User: A tyrosine on one helix of my target, a DUF4375 domain-containing protein from Tissierellia, meets both CDR1 and CDR3 of a nanobody.

The target sequence is: MKDIDIEELYWEDWDQLAKDNEVLEKIFSYLKDFEARDIDELANMLKLYNNPSGAFTLEFANIIVDLYRYSKSKFIKALKIVKDESINLVYVFRNQKVFTDEDEELKEILMMEELSEEDKEVAKDFFQMYKNICAS

The starting nanobody is: QVQLQESGGGLVQPGGSLRLSCAASGFTFSFFLMTWVRQAPEKGLEWVSTININGKYSYYKDSVKGRFTVSRDNAKNTLYLQMNSLKPEDAAQYYCARDRPREFDSDYRGQGTQVTVSS

How do they fit together?

Expert: The structures, and every verdict on whether binding goes up, goes down or holds, are computed rather than measured. Numbering runs sequentially along each chain, with no antibody scheme. That tyrosine is the target's Tyr91, on a mostly helical face that also offers the nonpolar Ile87, Met129 and Ile133. The nanobody's CDR2 lies by target Asn132, its CDR3 reaches target Tyr49 and Asn50, and its framework meets target Asp84 and Ile87.

User: The first candidate is R100F, in CDR3, where Arg100 rests against the target's Tyr91. How would you characterise its impact on the bound state?

Expert: The bound state is predicted to be stabilised, so this becomes the running best. Phe100 keeps the contact with target Tyr91 and adds Ile87 and Ile133. An uncharged ring probably suits this hydrophobic patch better than arginine does.

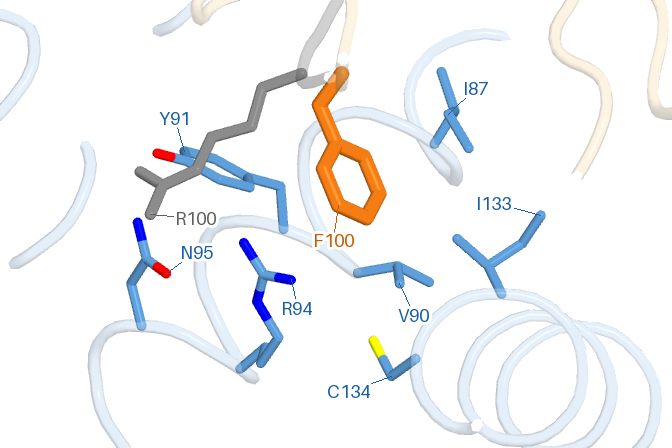
R100F near target Ile87, Tyr91 and Ile133, with the old side chain gray, the new one orange and target residues blue. Here and below, any dashes link polar atoms that lie close in one sampled model; a bond that most other predictions lack is treated as absent in the text.

User: Tyr59 in CDR2 lies against the target's Met129 and Ile133 and hydrogen-bonds to its Asn132. Is complex formation favoured or disfavoured by Y59S?

Expert: Strongly disfavoured, by prediction, so Tyr59 stays. The variant cannot be placed reliably on the target. Serine retains a hydroxyl, but presumably lacks the reach and packing surface of the ring.

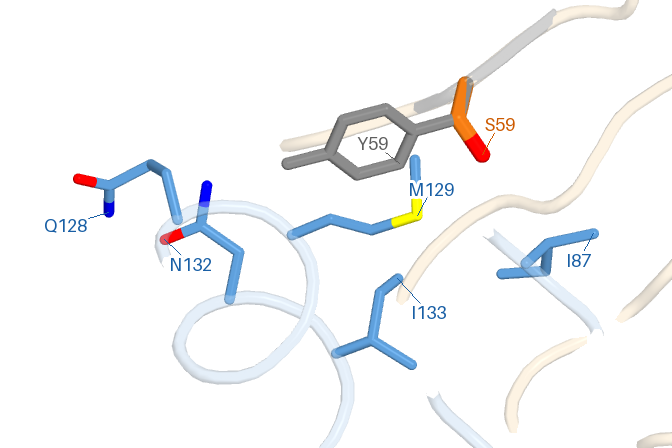
Y59S laid onto the earlier design's pose, beside target Met129, Asn132 and Ile133.

User: Pro101 in CDR3 touches the target's Ile87. Describe how the P101S variant binds compared with the running best.

Expert: It is predicted to bind more weakly and is set aside. Ser101 hydrogen-bonds to target Asn95, while the binder's Arg102 gains contacts with target Asn50 and Thr57. These apparently do not repay the loss of proline's packing on Ile87, or perhaps of its restraint on the loop.

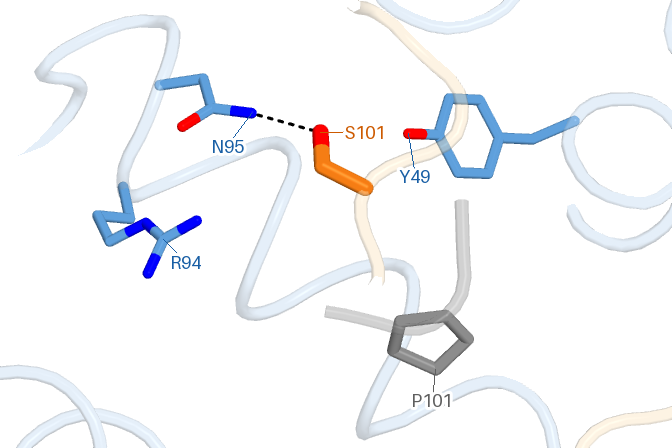
P101S near target Tyr49, Arg94 and Asn95, with the old binder laid onto the new pose.

User: The binder's Phe100 sits among target Ile87, Tyr91 and Ile133. Determine whether binding rises after F100Y.

Expert: No, computed binding falls, and Phe100 is kept. Tyr100 still meets target Tyr91 and now touches and hydrogen-bonds to Asn88, but leaves both isoleucines. The hydroxyl's need for a polar partner may draw the ring off the hydrophobic patch.

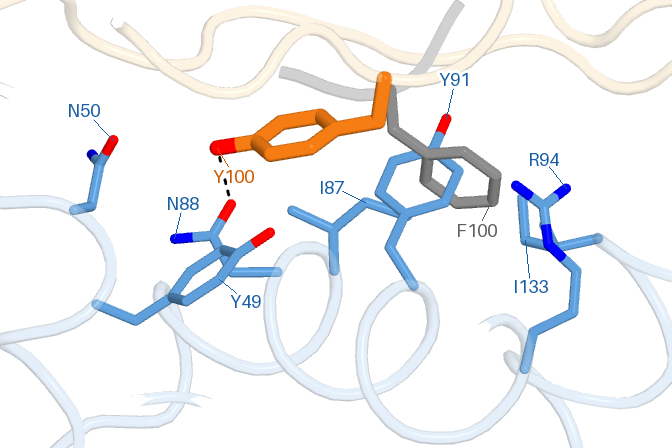
F100Y among target Ile87, Asn88, Tyr91 and Ile133.

User: Y59Q puts an amide in place of the binder ring that covers target Met129 and Ile133 and bonds to Asn132. Is it tolerated without loss of affinity?

Expert: No, much of the predicted affinity is lost, and the running best stands. No dependable binding arrangement emerges. Glutamine can form hydrogen bonds, which suggests that this ability alone cannot replace tyrosine.

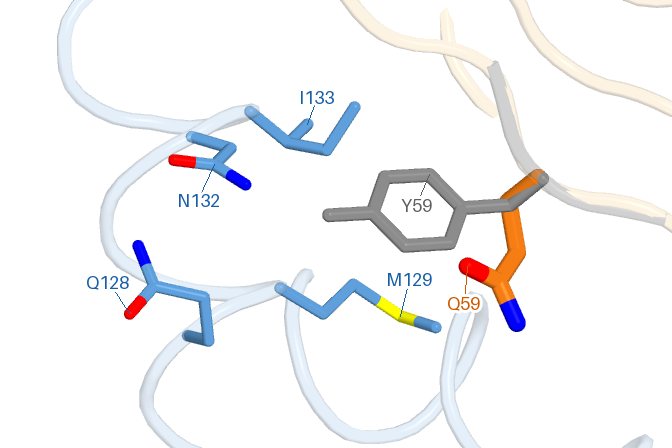
Y59Q laid onto the earlier design's pose, near target Gln128, Met129, Asn132 and Ile133.

User: Glu103 in CDR3 makes no lasting contact with the target. What's E103S likely to do to binding?

Expert: It is predicted to enhance it greatly, making R100F/E103S the running best. Ser103 settles against target Tyr91, and its neighbours engage too. The binder's Arg102 gains a backbone hydrogen bond to target Tyr49 and a hydrogen bond to Asn50, and the binder's Phe104 reaches target Thr57. A small, neutral residue probably lets the whole loop sit closer.

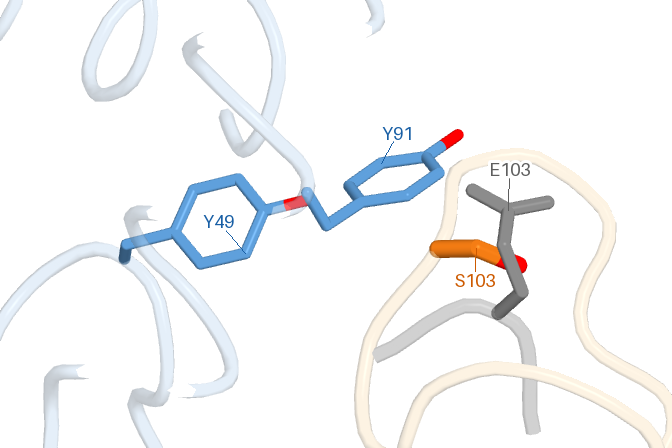
E103S beside target Tyr49 and Tyr91.

User: The binder's Arg102 now lies against target Tyr49, Asn50 and Thr57, with hydrogen bonds to Tyr49, Asn50 and the backbone of Asn51. How does R102P affect the bound state?

Expert: The modelled bound state is severely destabilised, so Arg102 stays. Pro102 touches target Tyr49 and Tyr91 without those hydrogen bonds. New contacts appear, including a salt bridge from binder Asp99 to target Arg94, but the binder's Pro101 and Ser103 lose their packing. Proline likely both removes a polar anchor and reshapes the loop.

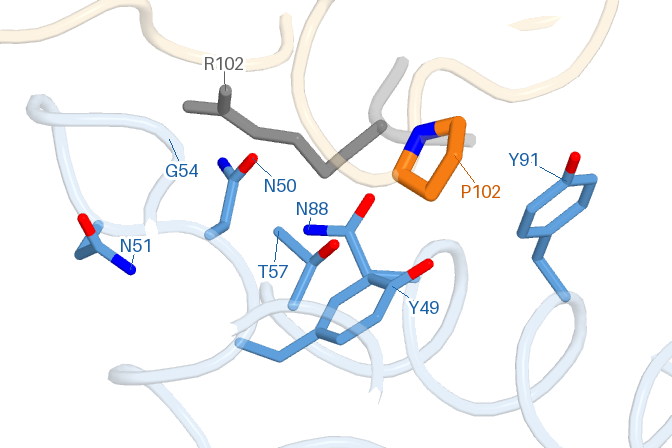
R102P with target Tyr49, Asn50, Asn51, Thr57 and Tyr91.

User: The binder's Ser103 rests on target Tyr91. Does S103M favour or disfavour complex formation?

Expert: Formation is predicted to be heavily disfavoured, and Ser103 is retained. Met103 still touches Tyr91, but binder Arg102 loses its backbone bond to target Tyr49, and binder Phe104 leaves target Thr57 and Leu58. Since neutral methionine and charged glutamate both trail serine, size seems to matter here.

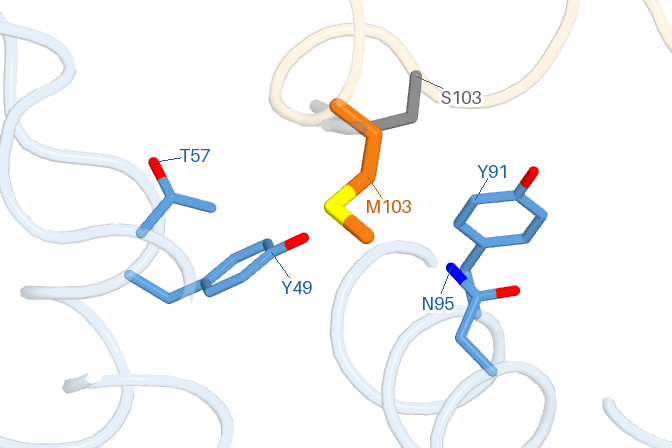
S103M near target Tyr49, Thr57, Tyr91 and Asn95.

User: Phe104 in CDR3 contacts target Tyr49, Thr57, Leu58 and Asn95, with a backbone hydrogen bond to Tyr91. Describe how F104V binds relative to the running best.

Expert: It is expected to bind about as well, and the running best keeps Phe104. Val104 only grazes target Tyr91. The contacts do not explain why so much packing can go at so little cost.

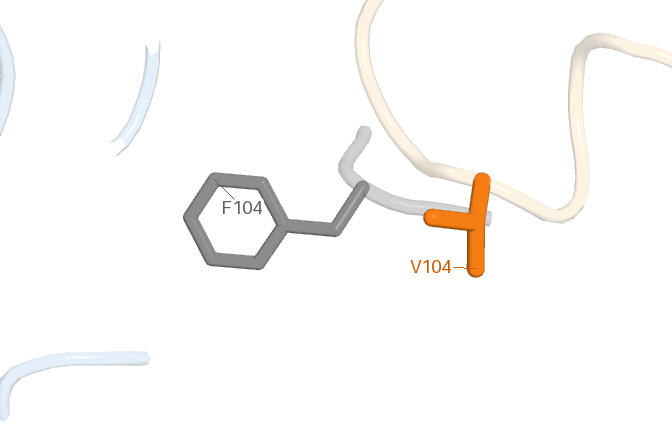
F104V, with the old binder laid onto the new pose and no target residue close enough to draw.

User: R102L puts a branched hydrocarbon where the binder's arginine bonds to target Tyr49, Asn50 and Asn51. Does binding rise?

Expert: No, predicted binding falls steeply, and the substitution is dropped. Leu102 lies against target Tyr49 and Tyr91 with no hydrogen bonds. As with proline, binder Asp99 pairs with target Arg94 while binder Pro101 and Ser103 lose their packing. That resemblance points to the missing arginine, more than proline's rigidity, as the shared cause.

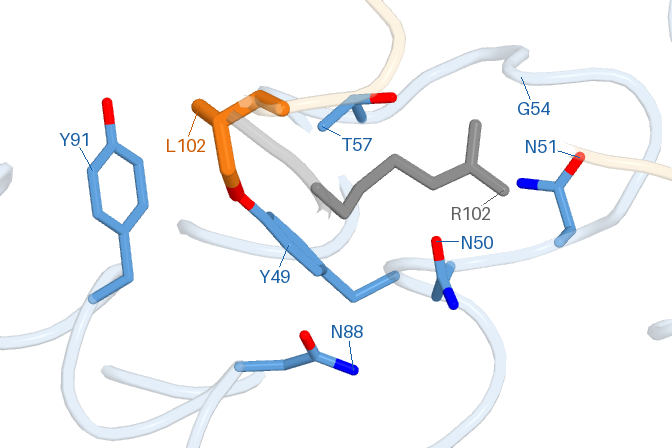
R102L with target Tyr49, Asn50, Asn51 and Tyr91.

User: Asn52 in CDR2 just brushes target Asn132 and Ile133. Is N52S tolerated without loss of affinity?

Expert: Yes, and predicted affinity even improves, so N52S/R100F/E103S becomes the running best. Ser52 has no persistent target contact, so the contacts leave the gain unexplained. A shorter side chain might ease crowding at the edge of the interface.

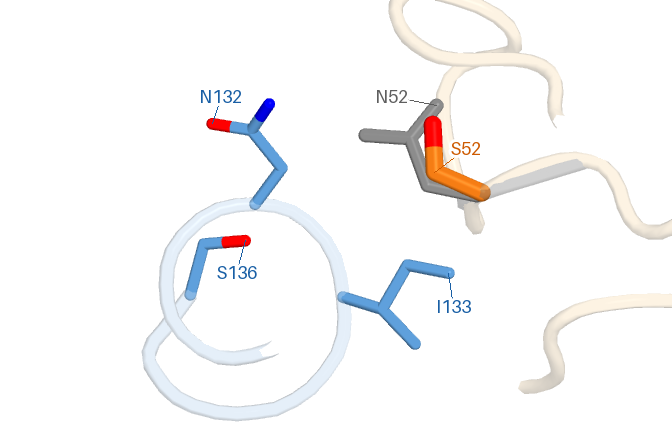
N52S near target Asn132, Ile133 and Ser136.

User: Thr50 in CDR2 sits against the target's Ile87. What's T50Y likely to do to binding?

Expert: Diminish it sharply, according to the prediction, so Thr50 remains. The variant has no trustworthy docked position. The binder's Trp47, Phe100 and Pro101 already gather around target Ile87, and there may be no room for another ring.

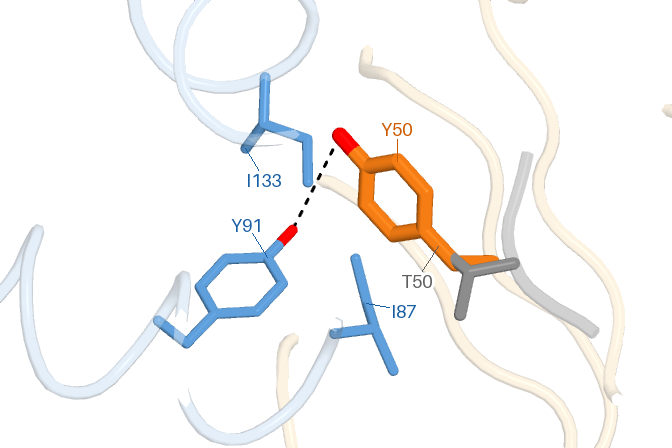
T50Y beside target Ile87, Tyr91 and Ile133.

User: P101L replaces the binder's proline on target Ile87 with a larger nonpolar residue. How would you characterise its impact on the bound state?

Expert: The bound state is computed to be much less stable, and Pro101 is kept. The pose shifts and Leu101 meets target Asn50 instead. The binder's Leu45 and Arg102 lose their hydrogen bonds to that asparagine, and Arg102 also leaves target Thr57. With serine and leucine both falling short, proline's compact, constrained shape probably counts for more than hydrophobicity alone.

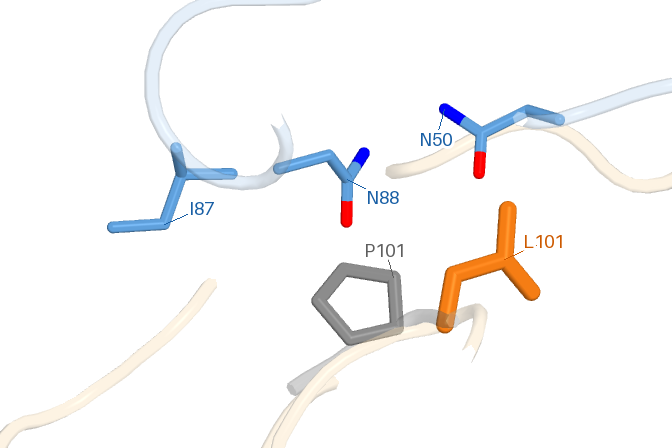
P101L near target Asn50, Ile87 and Asn88.

User: Phe31 in CDR1 has no stable contact with the target. Is complex formation favoured or disfavoured by F31D?

Expert: Strongly disfavoured in the prediction, so Phe31 stays. Asp31 makes no stable contact either, and the interface offers no direct explanation. The substitution could disturb CDR1's shape, or add an unwelcome negative charge opposite a target that is acidic overall.

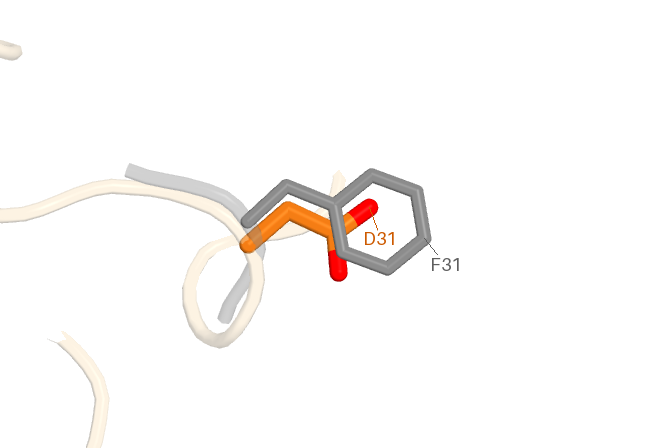
F31D, with no target residue close enough to draw.

User: Y59L puts an aliphatic residue where the binder's tyrosine touches target Met129 and Ile133 and bonds to Asn132. How does it bind compared with the running best?

Expert: It is predicted to bind far more weakly and is not carried forward. Its placement on the target is uncertain. Leucine offers nonpolar surface, and serine and glutamine offer hydrogen bonding, but this position appears to need the ring's shape, perhaps together with its hydroxyl.

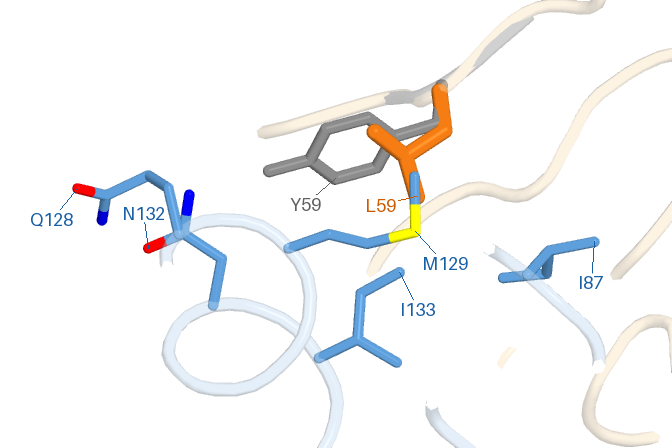
Y59L laid onto the earlier design's pose, beside target Met129, Asn132 and Ile133.

User: In the running best, Arg102 contacts target Tyr49 and Thr57 and bonds to Tyr49, Asn50 and Asn51. Determine whether binding rises after R102F.

Expert: No, modelled binding drops a long way, and Arg102 is retained. Phe102 keeps the backbone bond to target Tyr49 and touches Asn50 and Asn88, but the bonds to Asn50 and Asn51 go. Binder Leu45 also loses its bond to target Asn50. Bulk seemingly cannot stand in for arginine's hydrogen-bond donors.

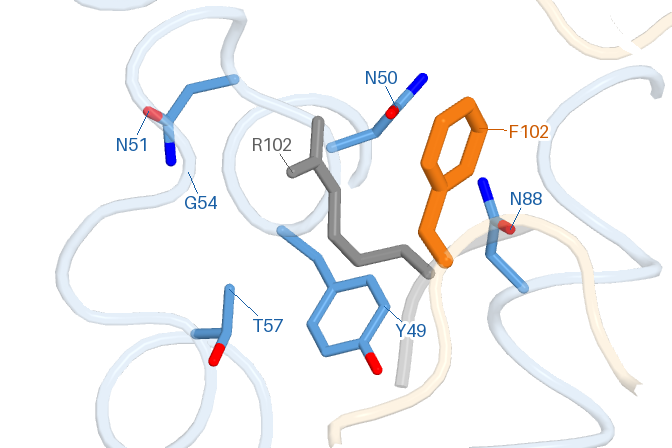
R102F with target Tyr49, Asn50, Asn51 and Asn88.

User: R102S swaps that same arginine, with its bonds to target Tyr49, Asn50 and Asn51, for a small polar residue. Is it tolerated without loss of affinity?

Expert: No, a large loss of affinity is predicted, and the running best is unchanged. Ser102 touches target Tyr49 and Asn50 without hydrogen-bonding to them. Binder Trp47 leaves target Asp84, and binder Phe104 loses its contact with target Ala61 and its backbone bond to Tyr91. Serine is probably too short to reach arginine's partners.

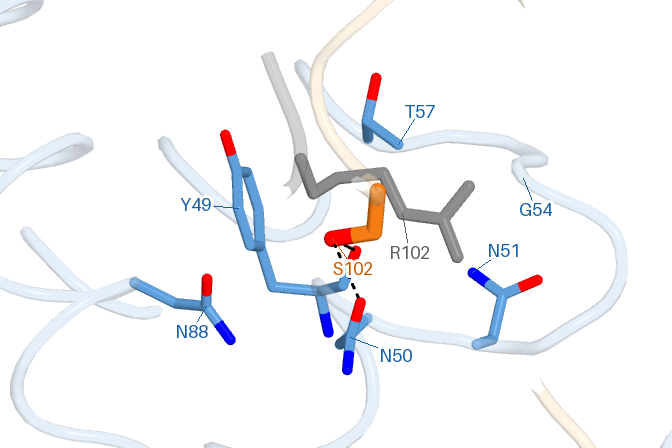
R102S with target Tyr49, Asn50, Asn51 and Thr57.

User: Which design comes out best overall?

Expert: N52S/R100F/E103S, which is predicted to bind far better than the start and has a confidently modelled interface.

Its sequence is: QVQLQESGGGLVQPGGSLRLSCAASGFTFSFFLMTWVRQAPEKGLEWVSTISINGKYSYYKDSVKGRFTVSRDNAKNTLYLQMNSLKPEDAAQYYCARDFPRSFDSDYRGQGTQVTVSS

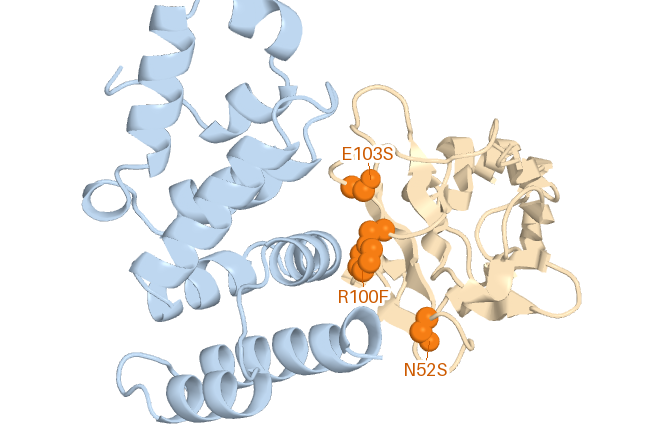
The whole final complex, with the target pale blue, the binder pale orange and the side chains of N52S/R100F/E103S as orange spheres.

User: What does this target want from a binder?

Expert: The predictions favour a hydrophobic centre with hydrogen-bonding anchors on either side. In the centre, the binder's Phe100 covers target Ile87, Tyr91 and Ile133, with binder Trp47, Thr50 and Pro101 also around Ile87. On one side, binder Tyr59 supplies a ring for target Met129 and Ile133 and a hydrogen bond for Asn132. On the other, binder Arg102 brings a long, hydrogen-donating side chain to the target's stretch from Tyr49 to Asn51. Framework Lys61 forms a salt bridge with target Asp84, though no candidate tests its worth.

Elsewhere on the binder, the predictions favour a small serine at positions 52 and 103, while position 104 accepts valine about as well as phenylalanine. They argue against arginine or tyrosine at 100, long side chains at 103, a bulky ring at 50, and replacing Tyr59, Pro101 or Arg102. They also disfavour aspartate at 31, even though that position makes no lasting contact with the target.